# Side-chain replacements in a minibinder against a Burkholderiales head decoration protein

Target, a head decoration protein from Burkholderiales: MAYDYAKTAATAQRLLTKFGAAGTLKSQTPGAYNPATGAAAITTFSQGCTAAVFDVEQKLVDGTNVLAGDKTAYVATVNVAAPVPGHILTWQAKDYRVITVKTLAPAGMAVLYELLMRP

Starting binder, 64 residues: SVKKEYQREMRELAKTYPNDGDKLMEEFVKEVVEKGGFSEKQLREALRAMLKALIKFVKRKAAQ

The site combines a helical face of the target (T8, T11, A12, L15, L16, F19) with strand residues (F54, Y74, L104, L112). At its edges lie Y3, Y5, P106 and the charged R14, K18 and E57. The starting binder lays helix 3 across this surface, while helix 1 meets the region around target K18 and F19.

All structures and binding outcomes described here come from computation, not from measurement. Each variant is compared with the parent sequence, the best design up to that point.

## 1. K52M

K52M is predicted to be harmless, though no improvement, and is not adopted. In helix 3, lysine forms a salt bridge with target E57, whereas methionine only grazes target Y74. Binder R48 also loses its bridge to E57, suggesting that charge pairing here is dispensable.

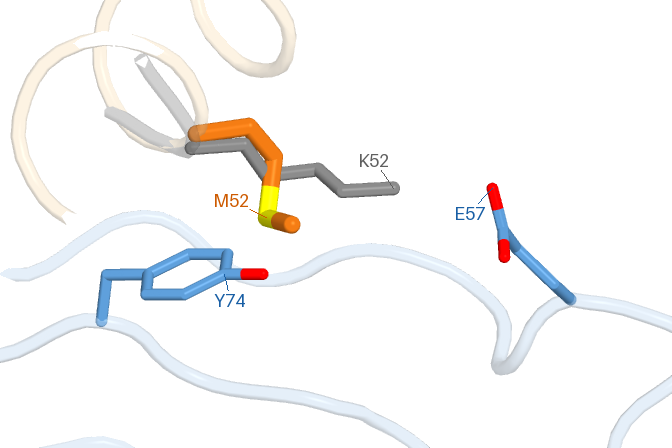
Close-up of K52M, with the old side chain in gray, the new one in orange and target residues E57 and Y74 in blue. The close-ups each come from a single predicted structure, whose polar contacts are dashed; the text follows the consensus of the predictions, so the two can differ.

## 2. E9R, R48F, L54G

The predicted effect of E9R, R48F and L54G is strongly negative, and the binder cannot be placed reliably. In the parent sequence, E9 pairs with target R14 and K18, R48 hydrogen-bonds to the backbone of target D55, and L54 covers target T8, T11 and A12. Charge repulsion, a lost hydrogen bond and a cavity left by glycine could each contribute.

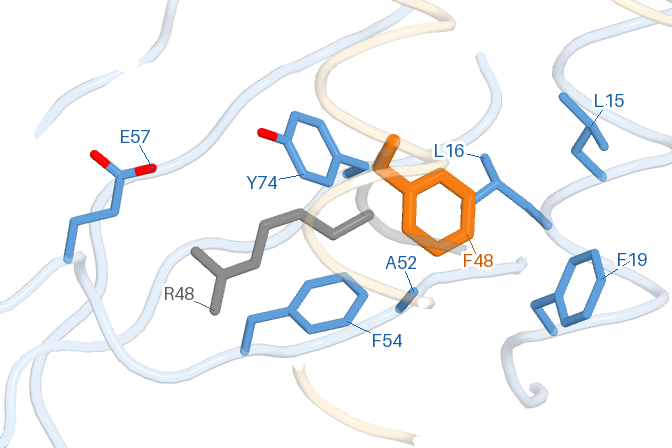
R48F with target L15, L16, F19, A52, F54, E57 and Y74.

## 3. I55V, F57Y, A62K

The variant with I55V, F57Y and A62K, all in helix 3, ranks worse. Valine keeps isoleucine's contact with target L104 but no longer reaches Y74 or L112. Tyrosine meets target Y3 as phenylalanine does, while binder position 62 loses its backbone hydrogen bond to target Y5. Either loss could matter.

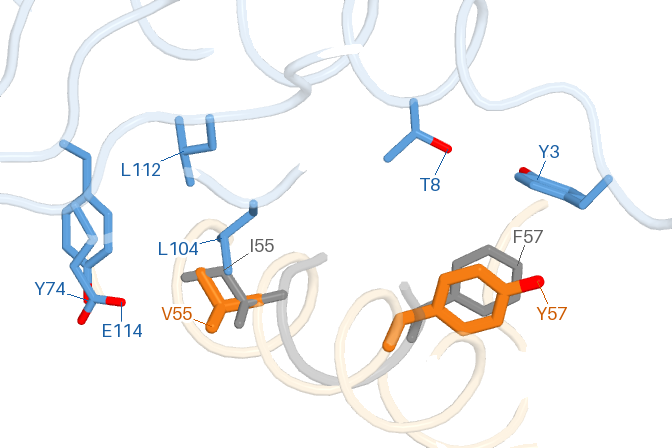
I55V and F57Y with target Y3, T8, Y74, L104, L112 and E114.

## 4. Y6L

Y6L leaves the ranking essentially unchanged, and the parent sequence stands. Leucine gives up tyrosine's contact with target F19, and other helix 1 contacts with F19 and R14 disappear. Binder D22 gains hydrogen bonds to target Y3 and T11, which may compensate.

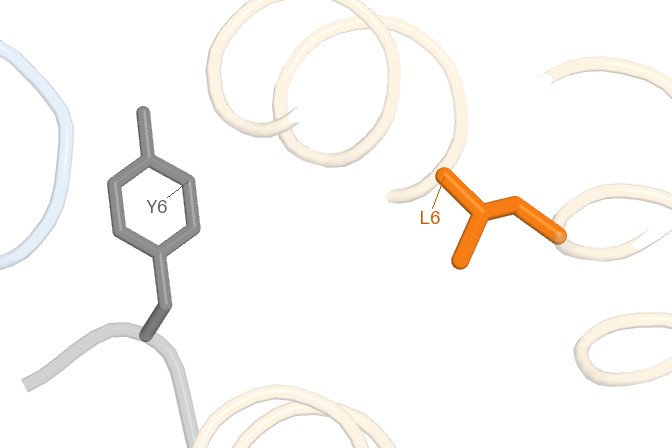
Y6L, with the old binder superimposed on the new pose and no target residue near enough to draw.

## 5. Y6M, M50Y, L54V

Together, Y6M, M50Y and L54V are predicted to be very harmful. Binder positions 6 and 50 both lose target F19, although Y50 still touches target L15. Valine only brushes target T8 and V111, where leucine rests against T8, T11 and A12. A shorter, β-branched side chain probably fills this surface poorly, but its effect is not isolated.

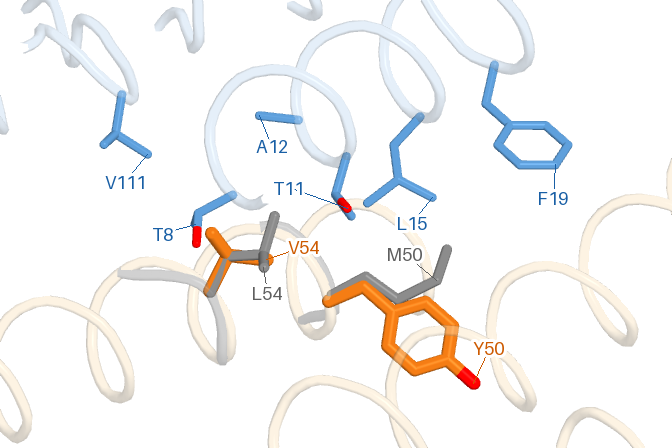
L54V and M50Y with target T8, T11, A12, L15, F19 and V111.

## 6. R48W, V58L

With R48W and V58L, the design ranks far worse and has no dependable pose. Tryptophan cannot reproduce arginine's salt bridge to target E57 and is unlikely to keep its hydrogen bond to D55. Binder V58 sits among target Y5, T8, L104 and P106, where leucine may be too large.

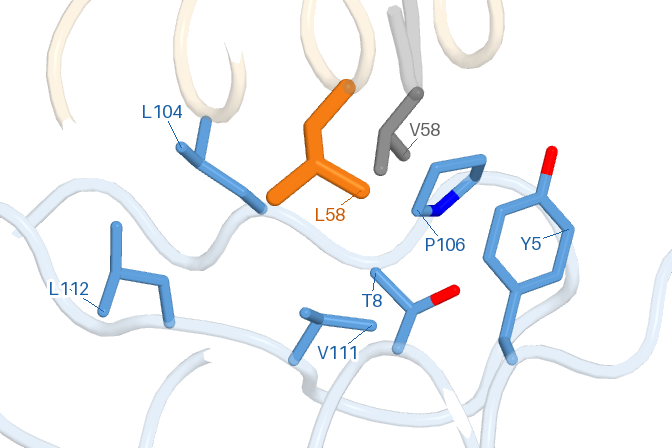
V58L with target Y5, T8, L104, P106, V111 and L112.

## 7. M50Q, K52R, A62F

M50Q, K52R and A62F have a negative predicted effect. Polar glutamine loses methionine's packing on target L15 and F19, a plausible cause. Arginine retains the bridge to target E57 but lies near the target's positive K59. Phenylalanine adds packing against target Y5, without rescuing the variant.

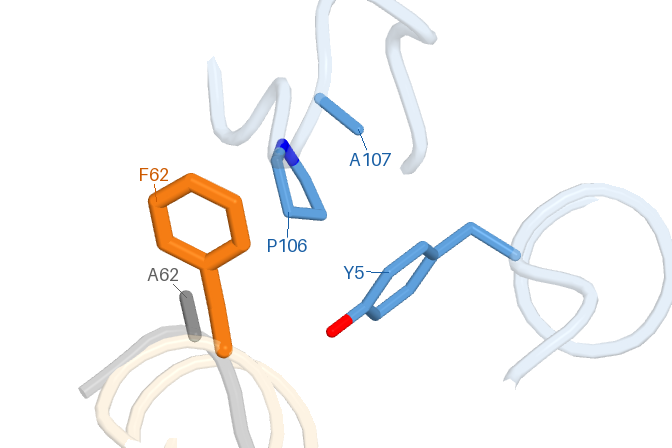
A62F with target Y5, P106 and A107.

## 8. M50W, L51N, K59R

The combination of M50W, L51N and K59R is predicted to be severely harmful, leaving the binder's position uncertain. In the parent sequence, M50 contacts target L15 and F19, L51 contacts L16 and Y74, and K59 contacts L104. Tryptophan may crowd the interface, and asparagine would put a polar amide against largely nonpolar partners.

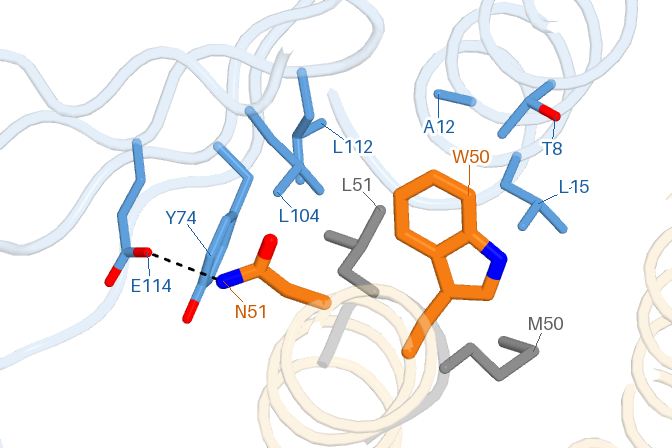
M50W and L51N with target T8, A12, L15, Y74, L104, L112 and E114.

## 9. E5M, M50F, K52W

For E5M, M50F and K52W, the predicted effect is strongly negative, with no trustworthy placement. Binder E5 and M50 originally touch target F19, and K52 pairs with target E57. Since K52M is tolerated, losing that pair seems an insufficient explanation; the bulk of the new rings may be responsible.

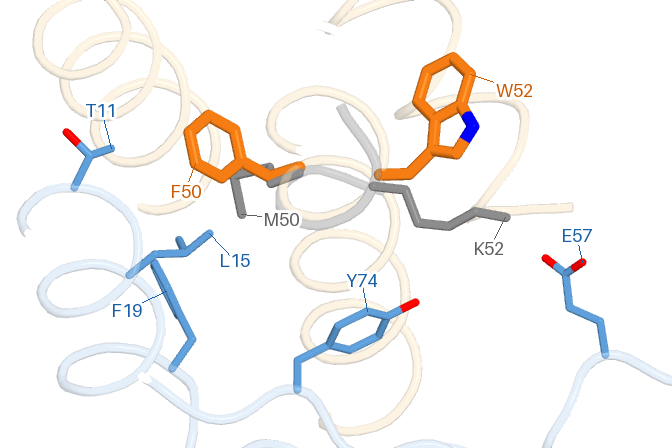
M50F and K52W with target T11, L15, F19, E57 and Y74.

## 10. L43K

L43K is predicted to be helpful and becomes the parent sequence. Leucine at this helix 3 position makes no stable target contact, but lysine, with its long aliphatic stem, lies against target F19. Binder E5 and Y6 leave F19, while D22 and M25 in helix 2 engage target T11. The gain may reflect this wider rearrangement.

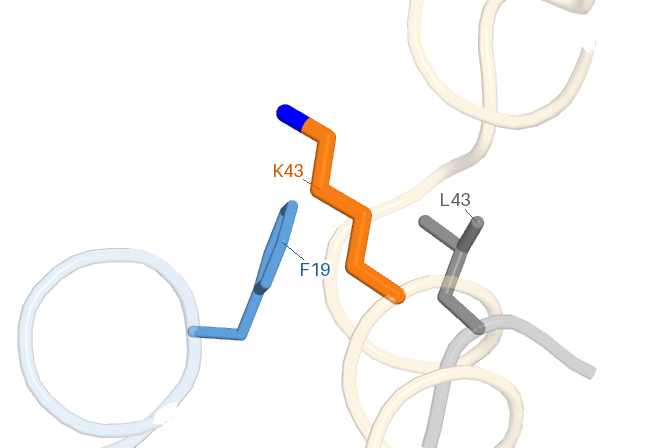
L43K with target F19.

## 11. Q7K, G21P

Adding Q7K and G21P gives a variant that ranks better, and both are carried forward. Binder position 7 has no lasting target contact before or after. Proline packs against target Y3, which glycine only skims, and may stiffen the start of helix 2. Nearby, binder D20 and D22 gain salt bridges to target K7 and R14, respectively.

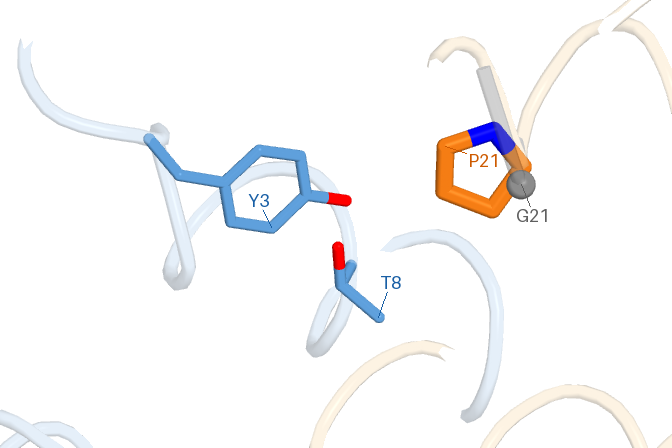
G21P with target Y3 and T8.

## 12. V29M, R44F

V29M with R44F is predicted to be harmful. Binder position 29 keeps target F19 and trades K18 for L15. Phenylalanine extends arginine's contact with target F54 to A52, V53 and W91. This broader packing does not explain the decline.

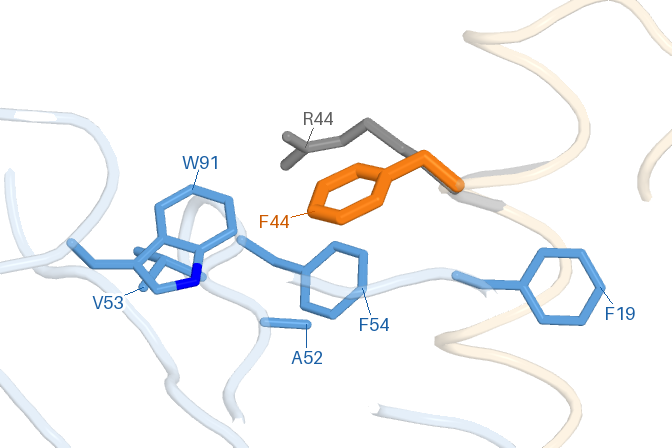
R44F with target F19, A52, V53, F54 and W91.

## 13. K61E

The predicted effect of K61E is neutral, so lysine stays. Near the end of helix 3, glutamate keeps the contact with target Y3 and loses that with Y5. This peripheral position appears to accept either charge.

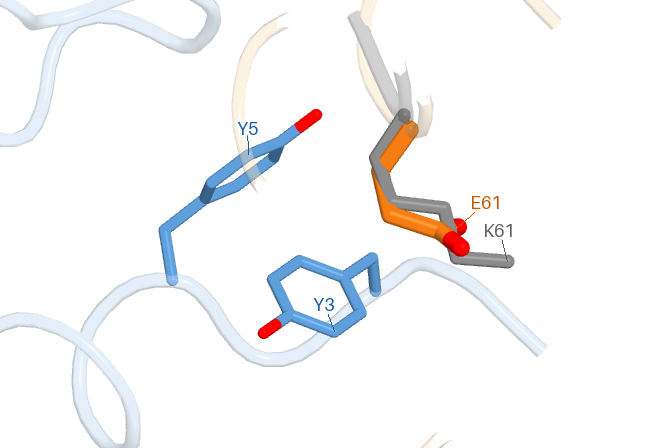
K61E with target Y3 and Y5.

## 14. M25V, V58I

The pair M25V and V58I ranks much worse. Valine preserves methionine's contacts with target T11 and L15, while isoleucine exchanges target Y5 for V111. Binder D20 and E34 lose their bridges to target K7 and K18, and binder K43 leaves F19. Despite new contacts from binder F28, these conservative replacements seem to disturb the fit.

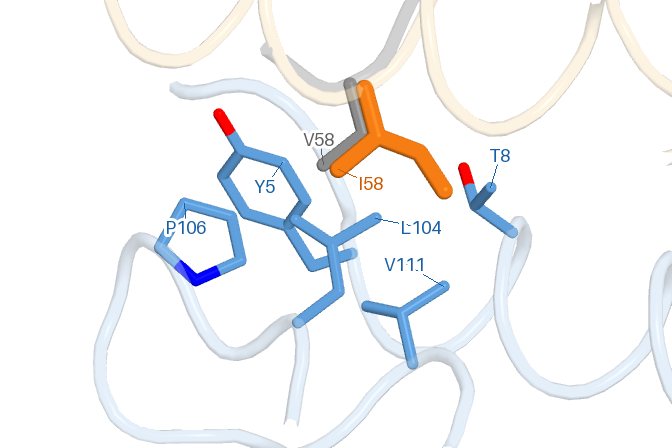
V58I with target Y5, T8, L104, P106 and V111.

## 15. V33E, A62L

V33E and A62L are predicted to do substantial harm. Glutamate pairs with target K18 but abandons valine's packing on F19, and binder E34 loses its own bridge to K18. Leucine touches target P106 without alanine's backbone hydrogen bond to Y5. The new contacts appear to be poor substitutes for the old.

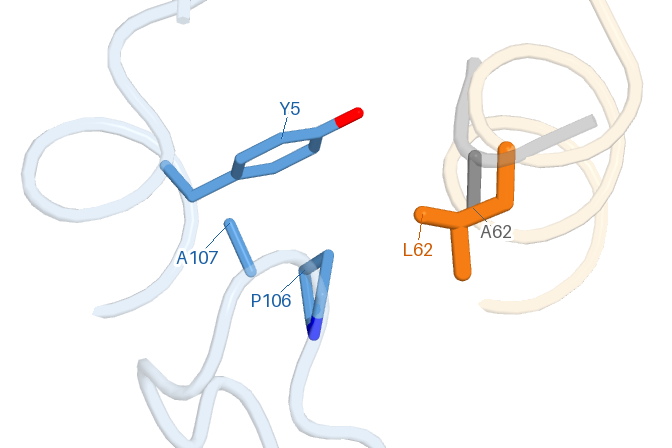
A62L with target Y5, P106 and A107.

## 16. Y6L, A14D, F38M

The predicted effect of Y6L, A14D and F38M is positive, and all three enter the parent sequence. None of these helix 1 and loop positions touches the target consistently, before or after. Binder F57 gains target T8 and V58 gains V111, while some contacts with target K7 and T11 lapse. The benefit is presumably indirect and cannot be assigned to one replacement.

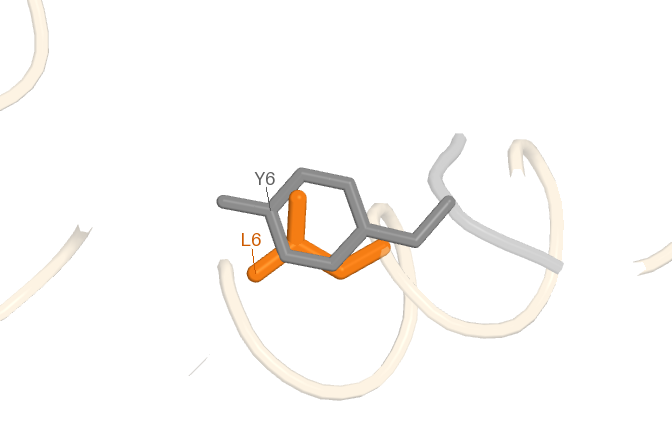
Y6L, with no target residue within drawing range.

## 17. P21A, E31Y, E34D

Introducing P21A, E31Y and E34D in helix 2 makes the design rank worse. Alanine, like proline in this parent sequence, only grazes target Y3 and T8, and binder position 31 stays out of steady contact. Aspartate loses glutamate's salt bridge to target K18, perhaps because it is shorter. The contacts newly gained by binder F57 and V58 also vanish, though binder D22 now pairs with target K7.

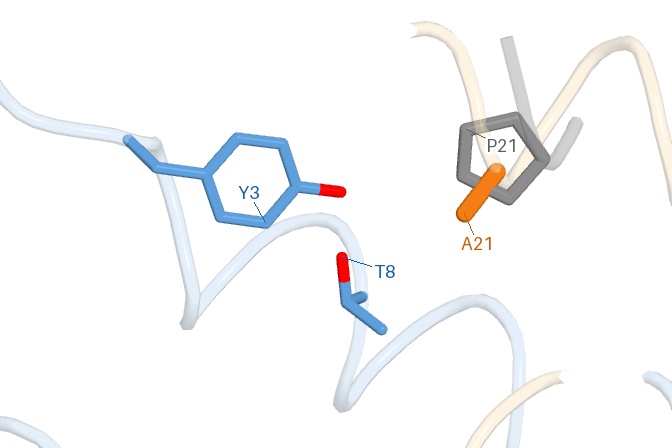
P21A with target Y3 and T8.

## Final design

The best design is variant 16, carrying Y6L, Q7K, A14D, G21P, F38M and L43K. It ranks far better than the start, and its interface is confidently predicted.

Final sequence: SVKKELKREMRELDKTYPNDPDKLMEEFVKEVVEKGGMSEKQKREALRAMLKALIKFVKRKAAQ

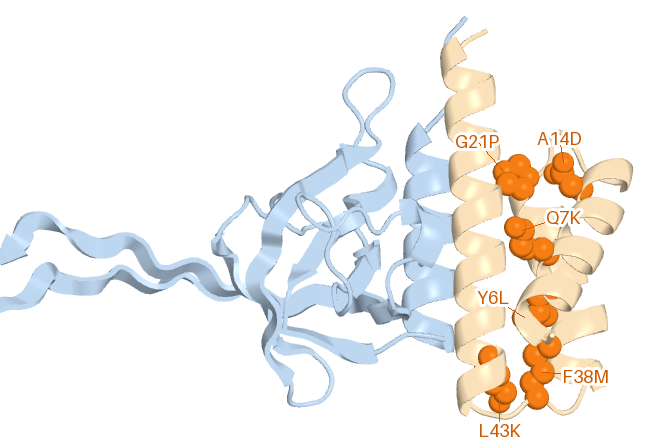
The final complex, with the target in pale blue, the binder in pale orange and side chains differing from the start as orange spheres.

## What the predictions favor

The predictions favor an aliphatic face on binder helix 3: L47 and M50 against target L15 and F19, L51 against L16 and Y74, L54 against T8, T11 and A12, I55 against Y74, L104 and L112, and a compact V58 between Y5, L104 and P106. Binder F57 offers a ring to target Y3, and A62 hydrogen-bonds through its backbone to Y5. Binder R44 and R48 both pack on target F54 and hydrogen-bond to the target backbone.

Helix 2 completes the modelled interface, with nonpolar M25, V29 and V33 against target L15 and F19, and acidic D22 and E34 paired with R14 and K18. Binder positions 52 and 61 tolerate the single replacements tried.

The predictions disfavor aromatic or polar residues at binder position 50, smaller ones at 54 and 55, larger ones at 58 and 62, and aromatic replacements for R44 and R48. Each was tested only alongside other replacements, so these cautions are inferences. The improvements all come from changes around the central packing residues, leaving those residues intact.